# Reading an antibody interface on an AsnC family regulator

The surface this antibody Fv covers is a helix, the loop after it and an adjoining strand of an AsnC family transcriptional regulator from Nitrosopumilus sp. b1. Lysines and arginines crowd this stretch, interspersed with aromatic side chains.

Target sequence: MIGAYVLLNCKKGNEKKITELLKQIKEVKEAQCIDGPYNLIIKLESESKEKLHRVITWKIRKLEDVKATFTLRYDEESDACEDF

Starting binder: VH: QVQLKESGPGLVAPSQSLSITCTVSGFSTSETEFNWVRQPPEKGLEWLGMIDDDGTAHYNSALKSRLSITKDNSKSQVFLKMNSLQTDDTARYYCAMDHDYLSLDYWGQGTLVTVSA VL: NIMMTQSPSSLAVSAGEKVTMSCKSSQSLDEEFVLLIDLAWYQQKPGQSPKLLIYWVDNLVSGVPDRFTGSGSGTDFTLTINSVQTEDLAVYYCHQDFFESTFGGGTKLEIK

Backbone model:
């Protein structure tokens, strides 16, 4: 299983609407409002990193009122930070 | 064995509509993305649009008002409709598939559409 | 829209020579996330459909000869053929799929 966190900047006031749309995407496992330069964070999972890339690019970034995304990808099989 | 085959009208008069069918064999149309690309004679490739695995379509913004992409998963078919054809819409029209979400790794042979009075 | 500019528009070389062709995007294809550059190269031989050679900048499709290599980042991308063969006669297109799919204008390769 391949995972990613995506930070989103959506139009202020639309966070609830965008969160509900995001939760309809199969690969989206969590979606939460946050404070800061980005106002949403989502967790994505897929068995295919290639599919995950397409979901971010063509399903998430294409949502109306999503202005910016920042993606942090991790490989669950190579979790170097868990040794600490 | 994955194959794509385009079927279109060949010759079309100006101002009429174009309908092209891409028939897909060897792969499920619900499992990946399908793209339409055209190539005018002796010119480059122009992306027209894409339909994703969920059935959501995306279009070249310059042509969006004239385009409709749909599919019928039960028939393994992807459809392109283009309205208000003019002579500069003369091109070979390809359907192409993103088999593994890497890029367009399967292409049909394309079907030539000539727009002429 | 992201414009893709290829250069040269055409070139002719002898078999066995090294060929390098350029593809430049009108804006960076590097995102704020790591190593996800949706840049591909296609080969179109006369009378044939396009064929995918390279995806994600530098990954060769299975069955593509290893004389083909891709490289680049940001706005500047390169396709290299280390020892051109006569069967490499084709037009080569770069392609970005990050925001609306866009092809470059092509580089025509002729073999002398």
């Amino acid at each position: 299983m391949i995972g990613a966190y995506v930070l989103l900047n959506c139009k202020k006031g639309n966070e609830k609407k965008i969160t509900e749309l995001l939760k309809q995407i199969k690969e989206v496992k969590e979606a939460q409002c946050i404070d800061g330069p980005y106002n949403l964070i989502i967790k994505l999972e897929s068995e295919s990193k290639e599919k995950l890339h397409r979901v971010i690019t063509w399903k998430i970034r294409k949502l109306e009122d999503v202005k910016a995304t920042f993606t942090l990808r991790y490989d669950e099989e190579s979790d170097a930070c868990e040794d600490f | 064995q994955v194959q794509l085959k385009e079927s279109g009208p060949g010759l079309v008069a100006p101002s009429q509509s174009l309908s092209i069918t891409c028939t897909v064999s060897g792969f499920s149309t619900s499992e990946t993305e399908f793209n339409w690309v055209r190539q005018p004679p002796e010119k480059g490739l122009e992306w027209l649009g894409m339909i994703d695995d969920d059935g959501t379509a995306h279009y070249n913004s310059a042509l969006k008002s004239r385009l409709s992409i749909t599919k019928d998963n039960s028939k393994s078919q992807v459809f392109l409709k283009m309205n208000s054809l003019q002579t500069d819409d003369t091109a070979r029209y390809y359907c192409a598939m993103d088999h593994d979400y890497l890029s367009l790794d399967y292409w049909g042979q394309g079907t030539l559409v000539t727009v002429s009075a | 829209n992201i414009m893709m500019t290829q250069s040269p528009s055409s070139l002719a070389v002898s078999a066995g020579e090294k060929v390098t062709m350029s593809c430049k995007s009108s804006q960076s294809l590097d995102e704020e996330f790591v190593l996800l550059i949706d840049l591909a190269w296609y080969q179109q031989k006369p009378g044939q459909s396009p064929k995918l050679l390279i995806y994600w900048v530098d990954n060769l499709v299975s069955g593509v000869p290893d004389r083909f290599t891709g490289s680049g980042s940001g706005t500047d991308f390169t396709l290299t053929i280390n020892s051109v063969q006569t069967e490499d006669l084709a037009v080569y297109y770069c392609h970005q799929d990050f925001f609306e799919s866009t092809f470059g204008g092509g580089t025509k390769l002729e073999i002398k």

Every structure and binding outcome here is computed, and none is measured. Binder residues carry the label VH or VL, and unlabelled residues belong to the target. Numbering runs sequentially along each chain, following no antibody scheme.

## 1. VH 50 and 101, VL 97

The way I see it, isoleucine in place of VH Met50, arginine in place of VH Tyr101 and tyrosine in place of VL Asp97 add up to a predicted loss for binding.

The isoleucine still rests against Trp58, but the arginine abandons the old ring's contacts with Glu50, Lys51 and Arg54. VL Tyr97, being uncharged, cannot keep the salt bridge to Arg54. The starting design remains the current lead.

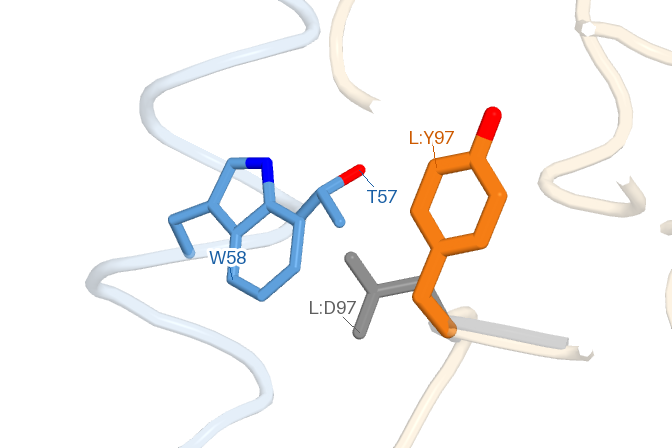
Tyrosine replaces VL Asp97 near Thr57 and Trp58, with the old binder overlaid on the new pose (old side chain gray, new orange, target blue). Only one of the repeated predictions is pictured each time, with dashes for its possible hydrogen bonds; the text goes by what most predictions agree on, which may be fewer bonds.

## 2. VH 54, VL 38 and 99

For predicted binding, isoleucine in place of VH Asp54, asparagine in place of VL Asp38 and valine in place of VL Phe99 are jointly harmful.

Removing the carboxylates breaks salt bridges to Lys59 and Arg54, and VL 38 also lets go of His53. The valine's new backbone hydrogen bond to Lys62 apparently cannot compensate.

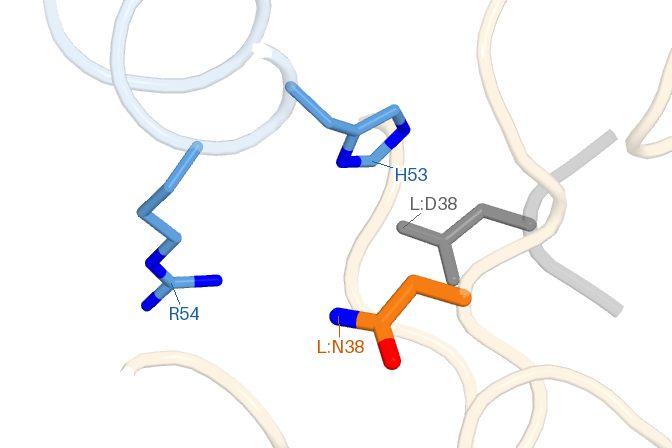
Asparagine replaces VL Asp38 beside His53 and Arg54.

## 3. VH 50 and 54, VL 36 and 98

This candidate carries isoleucine in place of VH Met50, glutamine in place of both VH Asp54 and VL Leu36, and glutamate in place of VL Phe98, and it underperforms the current lead in modelled binding.

The glutamate pairs with Arg61 where a ring used to pack. VH 54 trades its Lys59 salt bridge for a hydrogen bond, and VL 36 trades packing on His53 for a backbone bond. Polar contacts may be poor substitutes for that packing.

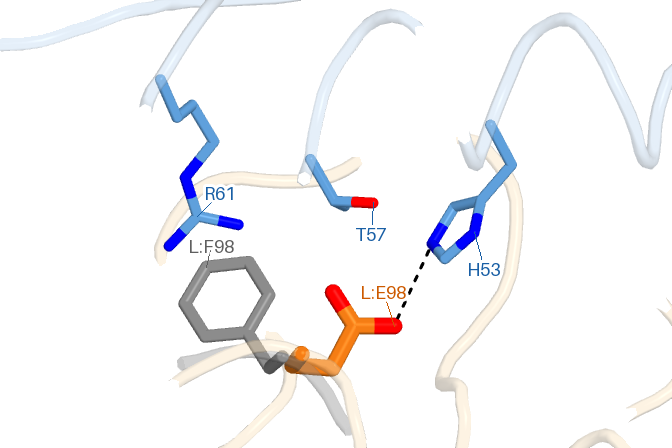
Glutamate replaces VL Phe98 near His53, Thr57 and Arg61.

## 4. VH 101, VL 32 and 33

As I read it, arginine in place of VH Tyr101, glycine in place of VL Glu32 and aspartate in place of VL Phe33 are a non-event for predicted binding.

Both VL residues only graze the strand to begin with. The tyrosine's packing disappears, but the pose shifts and VH Asp52 reaches Lys59, perhaps offsetting it. The changes are not kept.

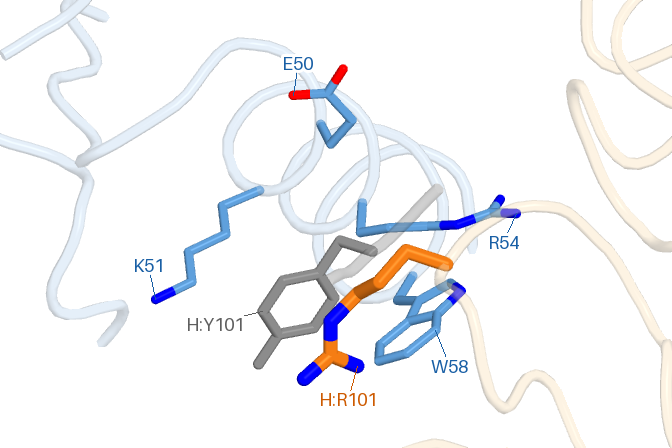
Arginine replaces VH Tyr101 near Glu50, Lys51, Arg54 and Trp58.

## 5. VH 33

For computed binding, alanine in place of VH Glu33 is beneficial.

A salt bridge to Arg54 gives way to a methyl group against Trp58. Nearby, VH Trp47 moves from Trp58 to Lys62, and VH Asp52 pairs with Lys59. This isolated change suggests that the target's indole ring prefers a small nonpolar neighbour here, even at the price of a charge pair. The candidate becomes the current lead.

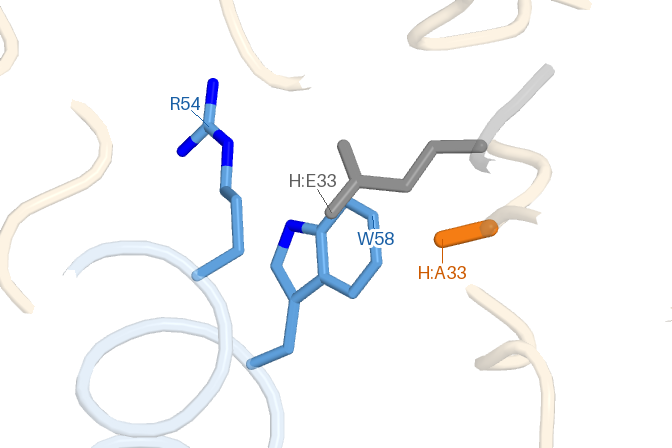
Alanine replaces VH Glu33 beside Arg54 and Trp58.

## 6. VH 98, VL 33, 35 and 38

With phenylalanine in place of both VH Asp98 and VL Leu35, valine in place of VL Phe33 and histidine in place of VL Asp38, the binder falls far below the current lead in predicted binding.

Arg54 loses both aspartates as partners, and the short valine gives up contact with Phe70 and Leu72. VL Phe35 reaches Arg73, seemingly a small return.

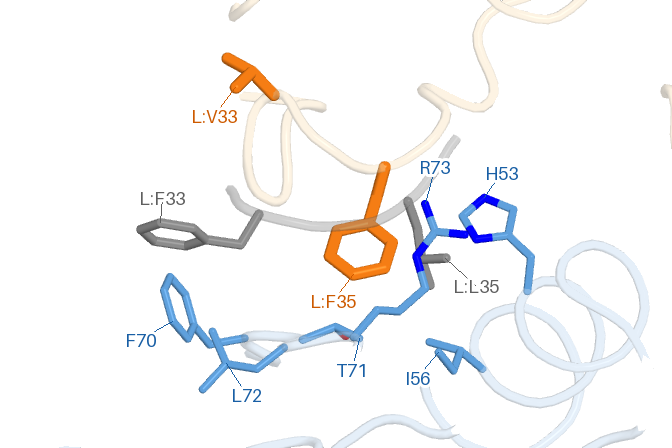
Phenylalanine replaces VL Leu35 and valine replaces VL Phe33, near Phe70 through Arg73.

## 7. VH 53, VL 32, 36 and 100

To my eye, asparagine in place of both VH Asp53 and VL Glu32, phenylalanine in place of VL Leu36 and leucine in place of VL Glu100 make a predicted gain for binding.

The asparagines keep contact with Lys59 and Phe70, respectively. The phenylalanine extends packing from His53 to Lys49 and Glu50, while the leucine lies against Lys62, where glutamate had no stable partner. Lysine's long hydrocarbon stem offers nonpolar surface, which may explain the gain, though no change is isolated. All four carry forward.

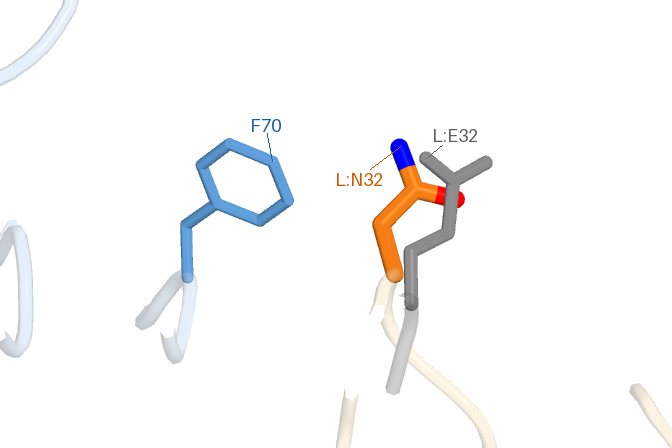
Asparagine replaces VL Glu32 beside Phe70.

## 8. VH 99 and 104, VL 35

For modelled binding, threonine in place of VH His99, phenylalanine in place of VH Leu104 and aspartate in place of VL Leu35 are inconsequential.

Neither VH position engages the target much. VL 35 exchanges packing on Lys49, Leu52, His53 and Arg73 for salt bridges to Lys49 and Arg73, plausibly an even trade. The current lead stands.

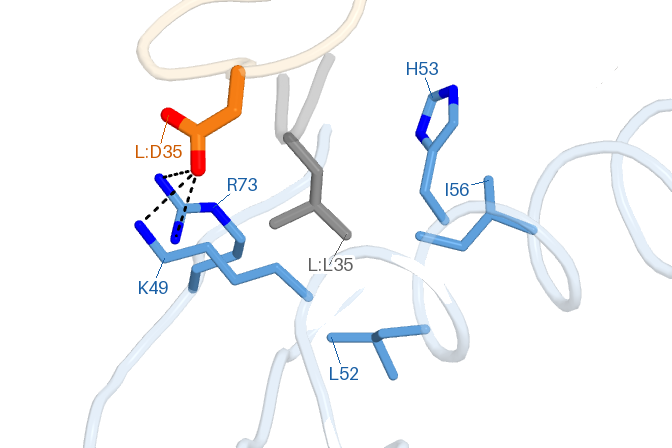
Aspartate replaces VL Leu35 near Lys49, Leu52, His53 and Arg73.

## 9. VL 33, 35, 36 and 100

This candidate carries tyrosine in place of VL Phe33, glycine in place of VL Leu35, valine in place of VL Phe36 and aspartate in place of VL Leu100, and it trails the current lead in predicted binding.

The aromatic contact moves from Phe70 to Leu72. Glycine surrenders the leucine's packing with no charge in exchange, valine misses Glu50, and aspartate leaves Lys62 despite their opposite charges. Lost packing is the likely cost.

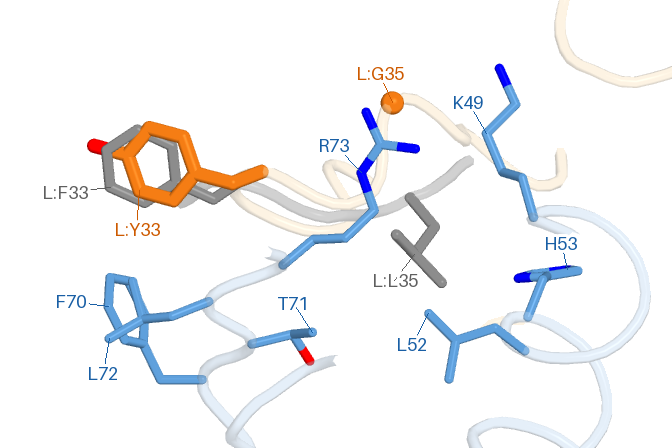
Glycine replaces VL Leu35 and tyrosine replaces VL Phe33, near Lys49, Phe70 and Leu72.

## 10. VH 52, VL 33 and 35

The way I see it, glutamate in place of VH Asp52, leucine in place of VL Phe33 and valine in place of VL Leu35 are a large loss for predicted binding.

Glutamate keeps the Lys59 salt bridge, but neighbouring VH Asn53 loses its bond to that lysine. The leucine leaves Phe70, and the valine slips from the helix to Thr71. Even conservative changes can apparently spoil the fit.

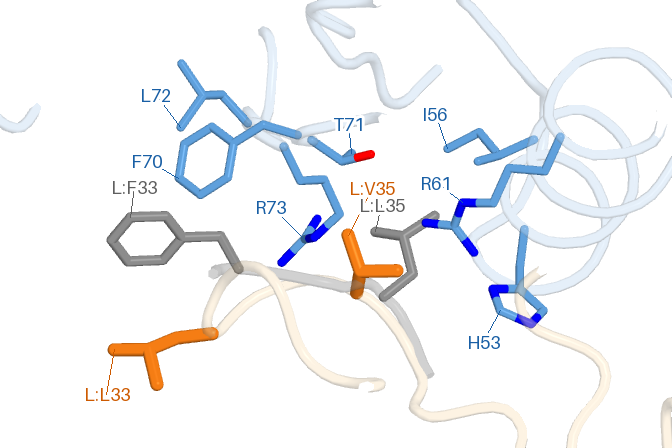
Valine replaces VL Leu35 and leucine replaces VL Phe33, near His53, Phe70 and Thr71.

## 11. VH 52, VL 31, 97 and 100

For computed binding, histidine in place of VH Asp52, serine in place of VL Glu31 and tyrosine in place of both VL Asp97 and VL Leu100 are very harmful.

The old acids engage Lys59, Thr69, Phe70, Arg54 and Lys62. The new complex cannot be placed reliably, so its contacts offer no explanation.

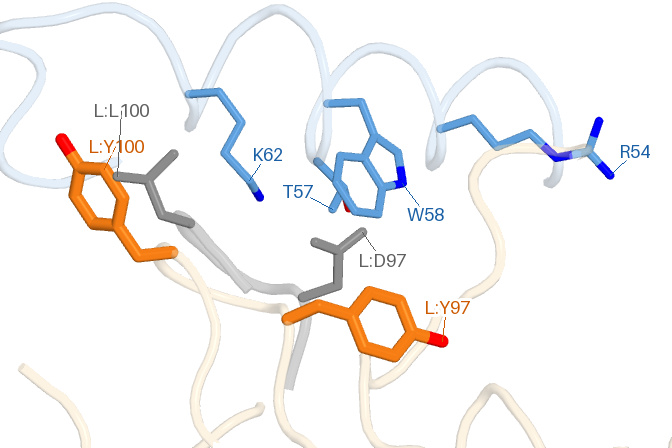
Tyrosines replace VL Asp97 and VL Leu100, shown with Arg54, Trp58 and Lys62.

## 12. VH 52, VL 36 and 99

Carrying isoleucine in place of VH Asp52, histidine in place of VL Phe36 and tryptophan in place of VL Phe99, this candidate is predicted to bind less well than the current lead.

The tryptophan adds packing on Lys67 and Ala68. However, isoleucine cannot pair with the charge of Lys59, and histidine drops Glu50, losses that seem to outweigh the added surface.

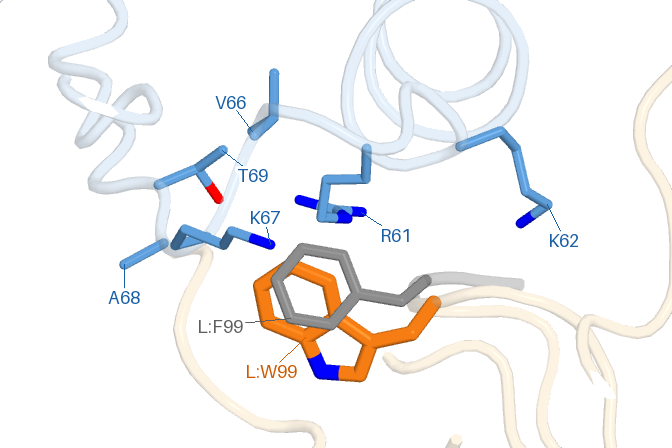
Tryptophan replaces VL Phe99 near Arg61, Lys62, Lys67 and Ala68.

## 13. VH 102, VL 31 and 35

As I read it, threonine in place of VH Leu102 and aspartate in place of both VL Glu31 and VL Leu35 are a gain for predicted binding.

Threonine preserves the backbone bond to Arg54. The shorter acid at VL 31 keeps Thr69, adds a salt bridge to Arg61 and bonds to Thr71, including backbone to backbone. VL Asp35 again bridges Lys49 and Arg73, while VL Phe33 moves from Phe70 onto His53 and Thr71. Because candidate 8 includes VL Asp35 without gaining, VL Asp31 is a plausible but unproven contributor. All three changes enter the current lead.

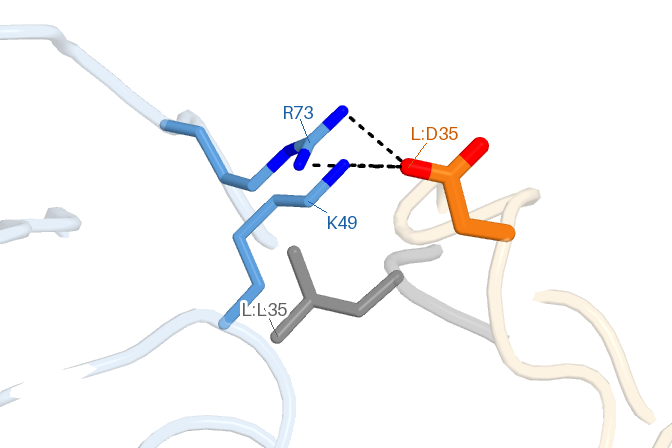
Aspartate replaces VL Leu35 beside Lys49 and Arg73, with the old binder overlaid on the new pose.

## 14. VL 33, 36, 100 and 101

For modelled binding, serine in place of both VL Phe33 and VL Leu100, aspartate in place of VL Phe36 and tyrosine in place of VL Ser101 are severely harmful.

Both rings vanish from His53, and the leucine's packing on Lys62 and Glu64 goes too. A new Lys49 salt bridge and the tyrosine's contact with Lys62 apparently cannot replace so much nonpolar surface.

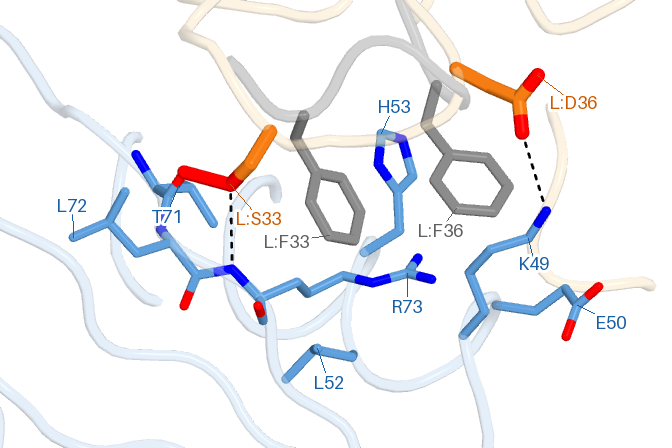
Serine replaces VL Phe33 and aspartate replaces VL Phe36, near Lys49, His53 and Thr71.

## 15. VL 100

Here the binder carries tyrosine in place of VL Leu100, and it greatly underperforms the current lead in predicted binding.

Tyrosine still touches Lys62 and bonds to its backbone, but loses Glu64. Elsewhere, VL Asp38 parts from Arg61, VL Phe99 leaves Lys67, and VH Tyr101 loses its backbone bond to Arg54. This single change is responsible, perhaps because its bulk unsettles the wider interface.

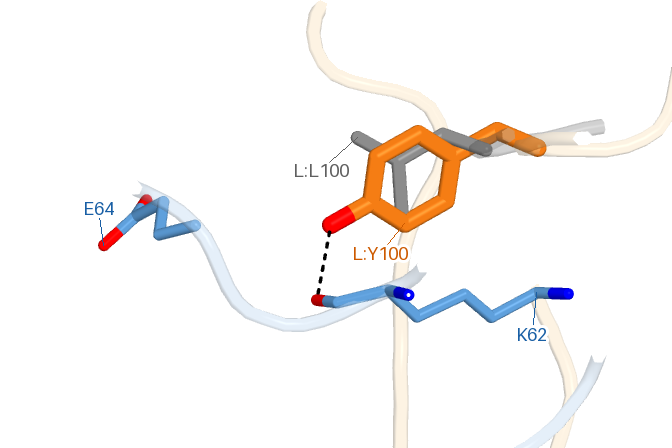
Tyrosine replaces VL Leu100 beside Lys62 and Glu64.

## 16. VH 32 and 53, VL 32 and 57

To my eye, valine in place of VH Thr32, aspartate in place of VH Asn53, glycine in place of VL Asn32 and alanine in place of VL Val57 leave predicted binding about level.

VH 32 and VL 57 are peripheral. The aspartate restores a Lys59 salt bridge but leaves Trp58, while glycine loosens contact with Phe70 and Thr71. These effects may cancel, and none of the changes is kept.

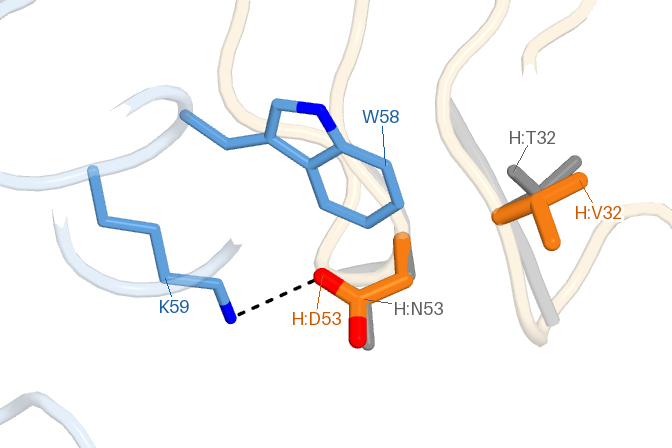
Aspartate replaces VH Asn53 and valine replaces VH Thr32, near Trp58 and Lys59.

## 17. VH 98 and 101, VL 100

For computed binding, glutamine in place of VH Asp98, arginine in place of VH Tyr101 and proline in place of VL Leu100 make little difference.

Glutamine stays on Trp58 and proline on Lys62, but the tyrosine's contacts vanish. Arg54 loses its bridges to VH 98, VL Asp38 and VL Asp97 while gaining VH Asp100. The contacts only partly explain this tolerance. The current lead stays.

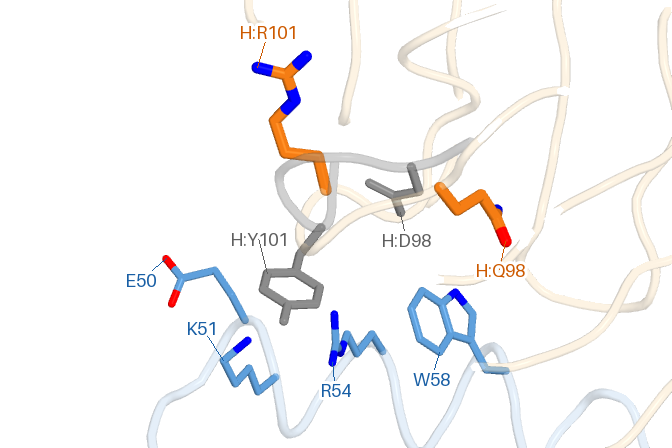
Arginine replaces VH Tyr101 and glutamine replaces VH Asp98, near Lys51, Arg54 and Trp58.

## 18. VH 52 and 101, VL 35 and 36

With serine in place of VH Asp52, alanine in place of VH Tyr101, asparagine in place of VL Asp35 and tyrosine in place of VL Phe36, this candidate trails the current lead in predicted binding.

Alanine retains some helix packing, and the new hydroxyl at VL 36 bonds to Glu50. Neutralising the acids removes bridges to Lys59, Lys49 and Arg73, probably the greater effect.

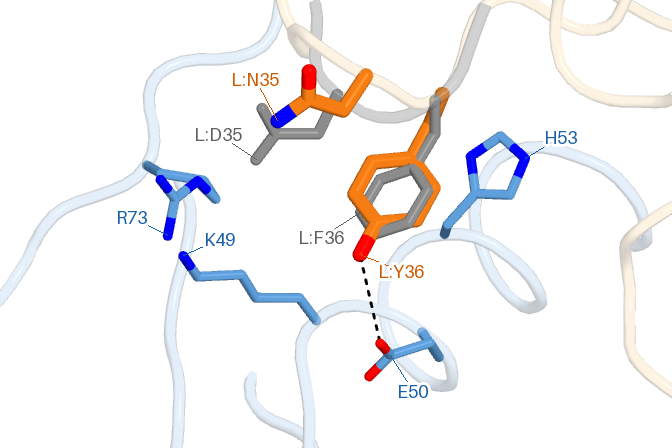
Tyrosine replaces VL Phe36 and asparagine replaces VL Asp35, near Lys49, Glu50, His53 and Arg73.

## The resulting design

Candidate 13 is the best overall and is predicted to bind far better than the start. It combines VH Ala33, Asn53 and Thr102 with VL Asp31, Asn32, Asp35, Phe36 and Leu100.

Final sequence: VH: QVQLKESGPGLVAPSQSLSITCTVSGFSTSETAFNWVRQPPEKGLEWLGMIDNDGTAHYNSALKSRLSITKDNSKSQVFLKMNSLQTDDTARYYCAMDHDYTSLDYWGQGTLVTVSA VL: NIMMTQSPSSLAVSAGEKVTMSCKSSQSLDDNFVDFIDLAWYQQKPGQSPKLLIYWVDNLVSGVPDRFTGSGSGTDFTLTINSVQTEDLAVYYCHQDFFLSTFGGGTKLEIK

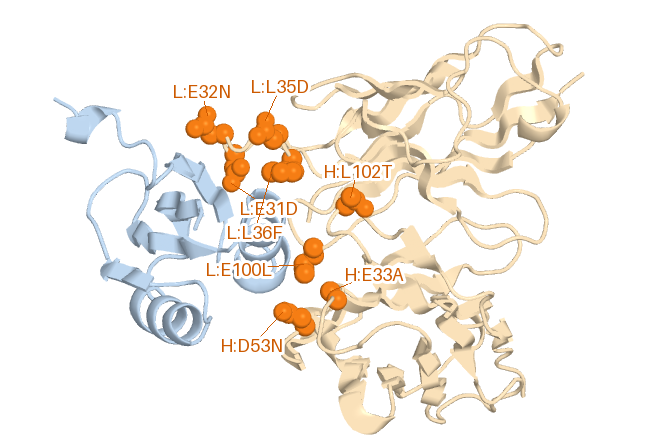
The whole complex shows the target in pale blue, the binder in pale orange and side chains that differ from the start as orange spheres.

## What this target wants

The predictions favor short acids facing the target's positive charges: VH Asp52 and VH Asp54 at Lys59, VL Asp38 and VL Asp97 around Arg54, and VL Asp31 at Arg61 and the strand. VL 35 accepts either aspartate or leucine near Lys49 and Arg73.

They also favor closely fitted nonpolar groups: alanine at VH 33 against Trp58, phenylalanines at VL 33 and VL 36 around His53, and leucine at VL 100 along Lys62, where proline also seems tolerated. VH Tyr101 appears more replaceable than its contacts suggest.

They argue against tyrosine at VL 100, neutralising those key acids, and trading well-packed rings for small or polar residues. Only the alanine at VH 33 and the tyrosine at VL 100 are tested alone, so the remaining preferences are inferences from grouped changes.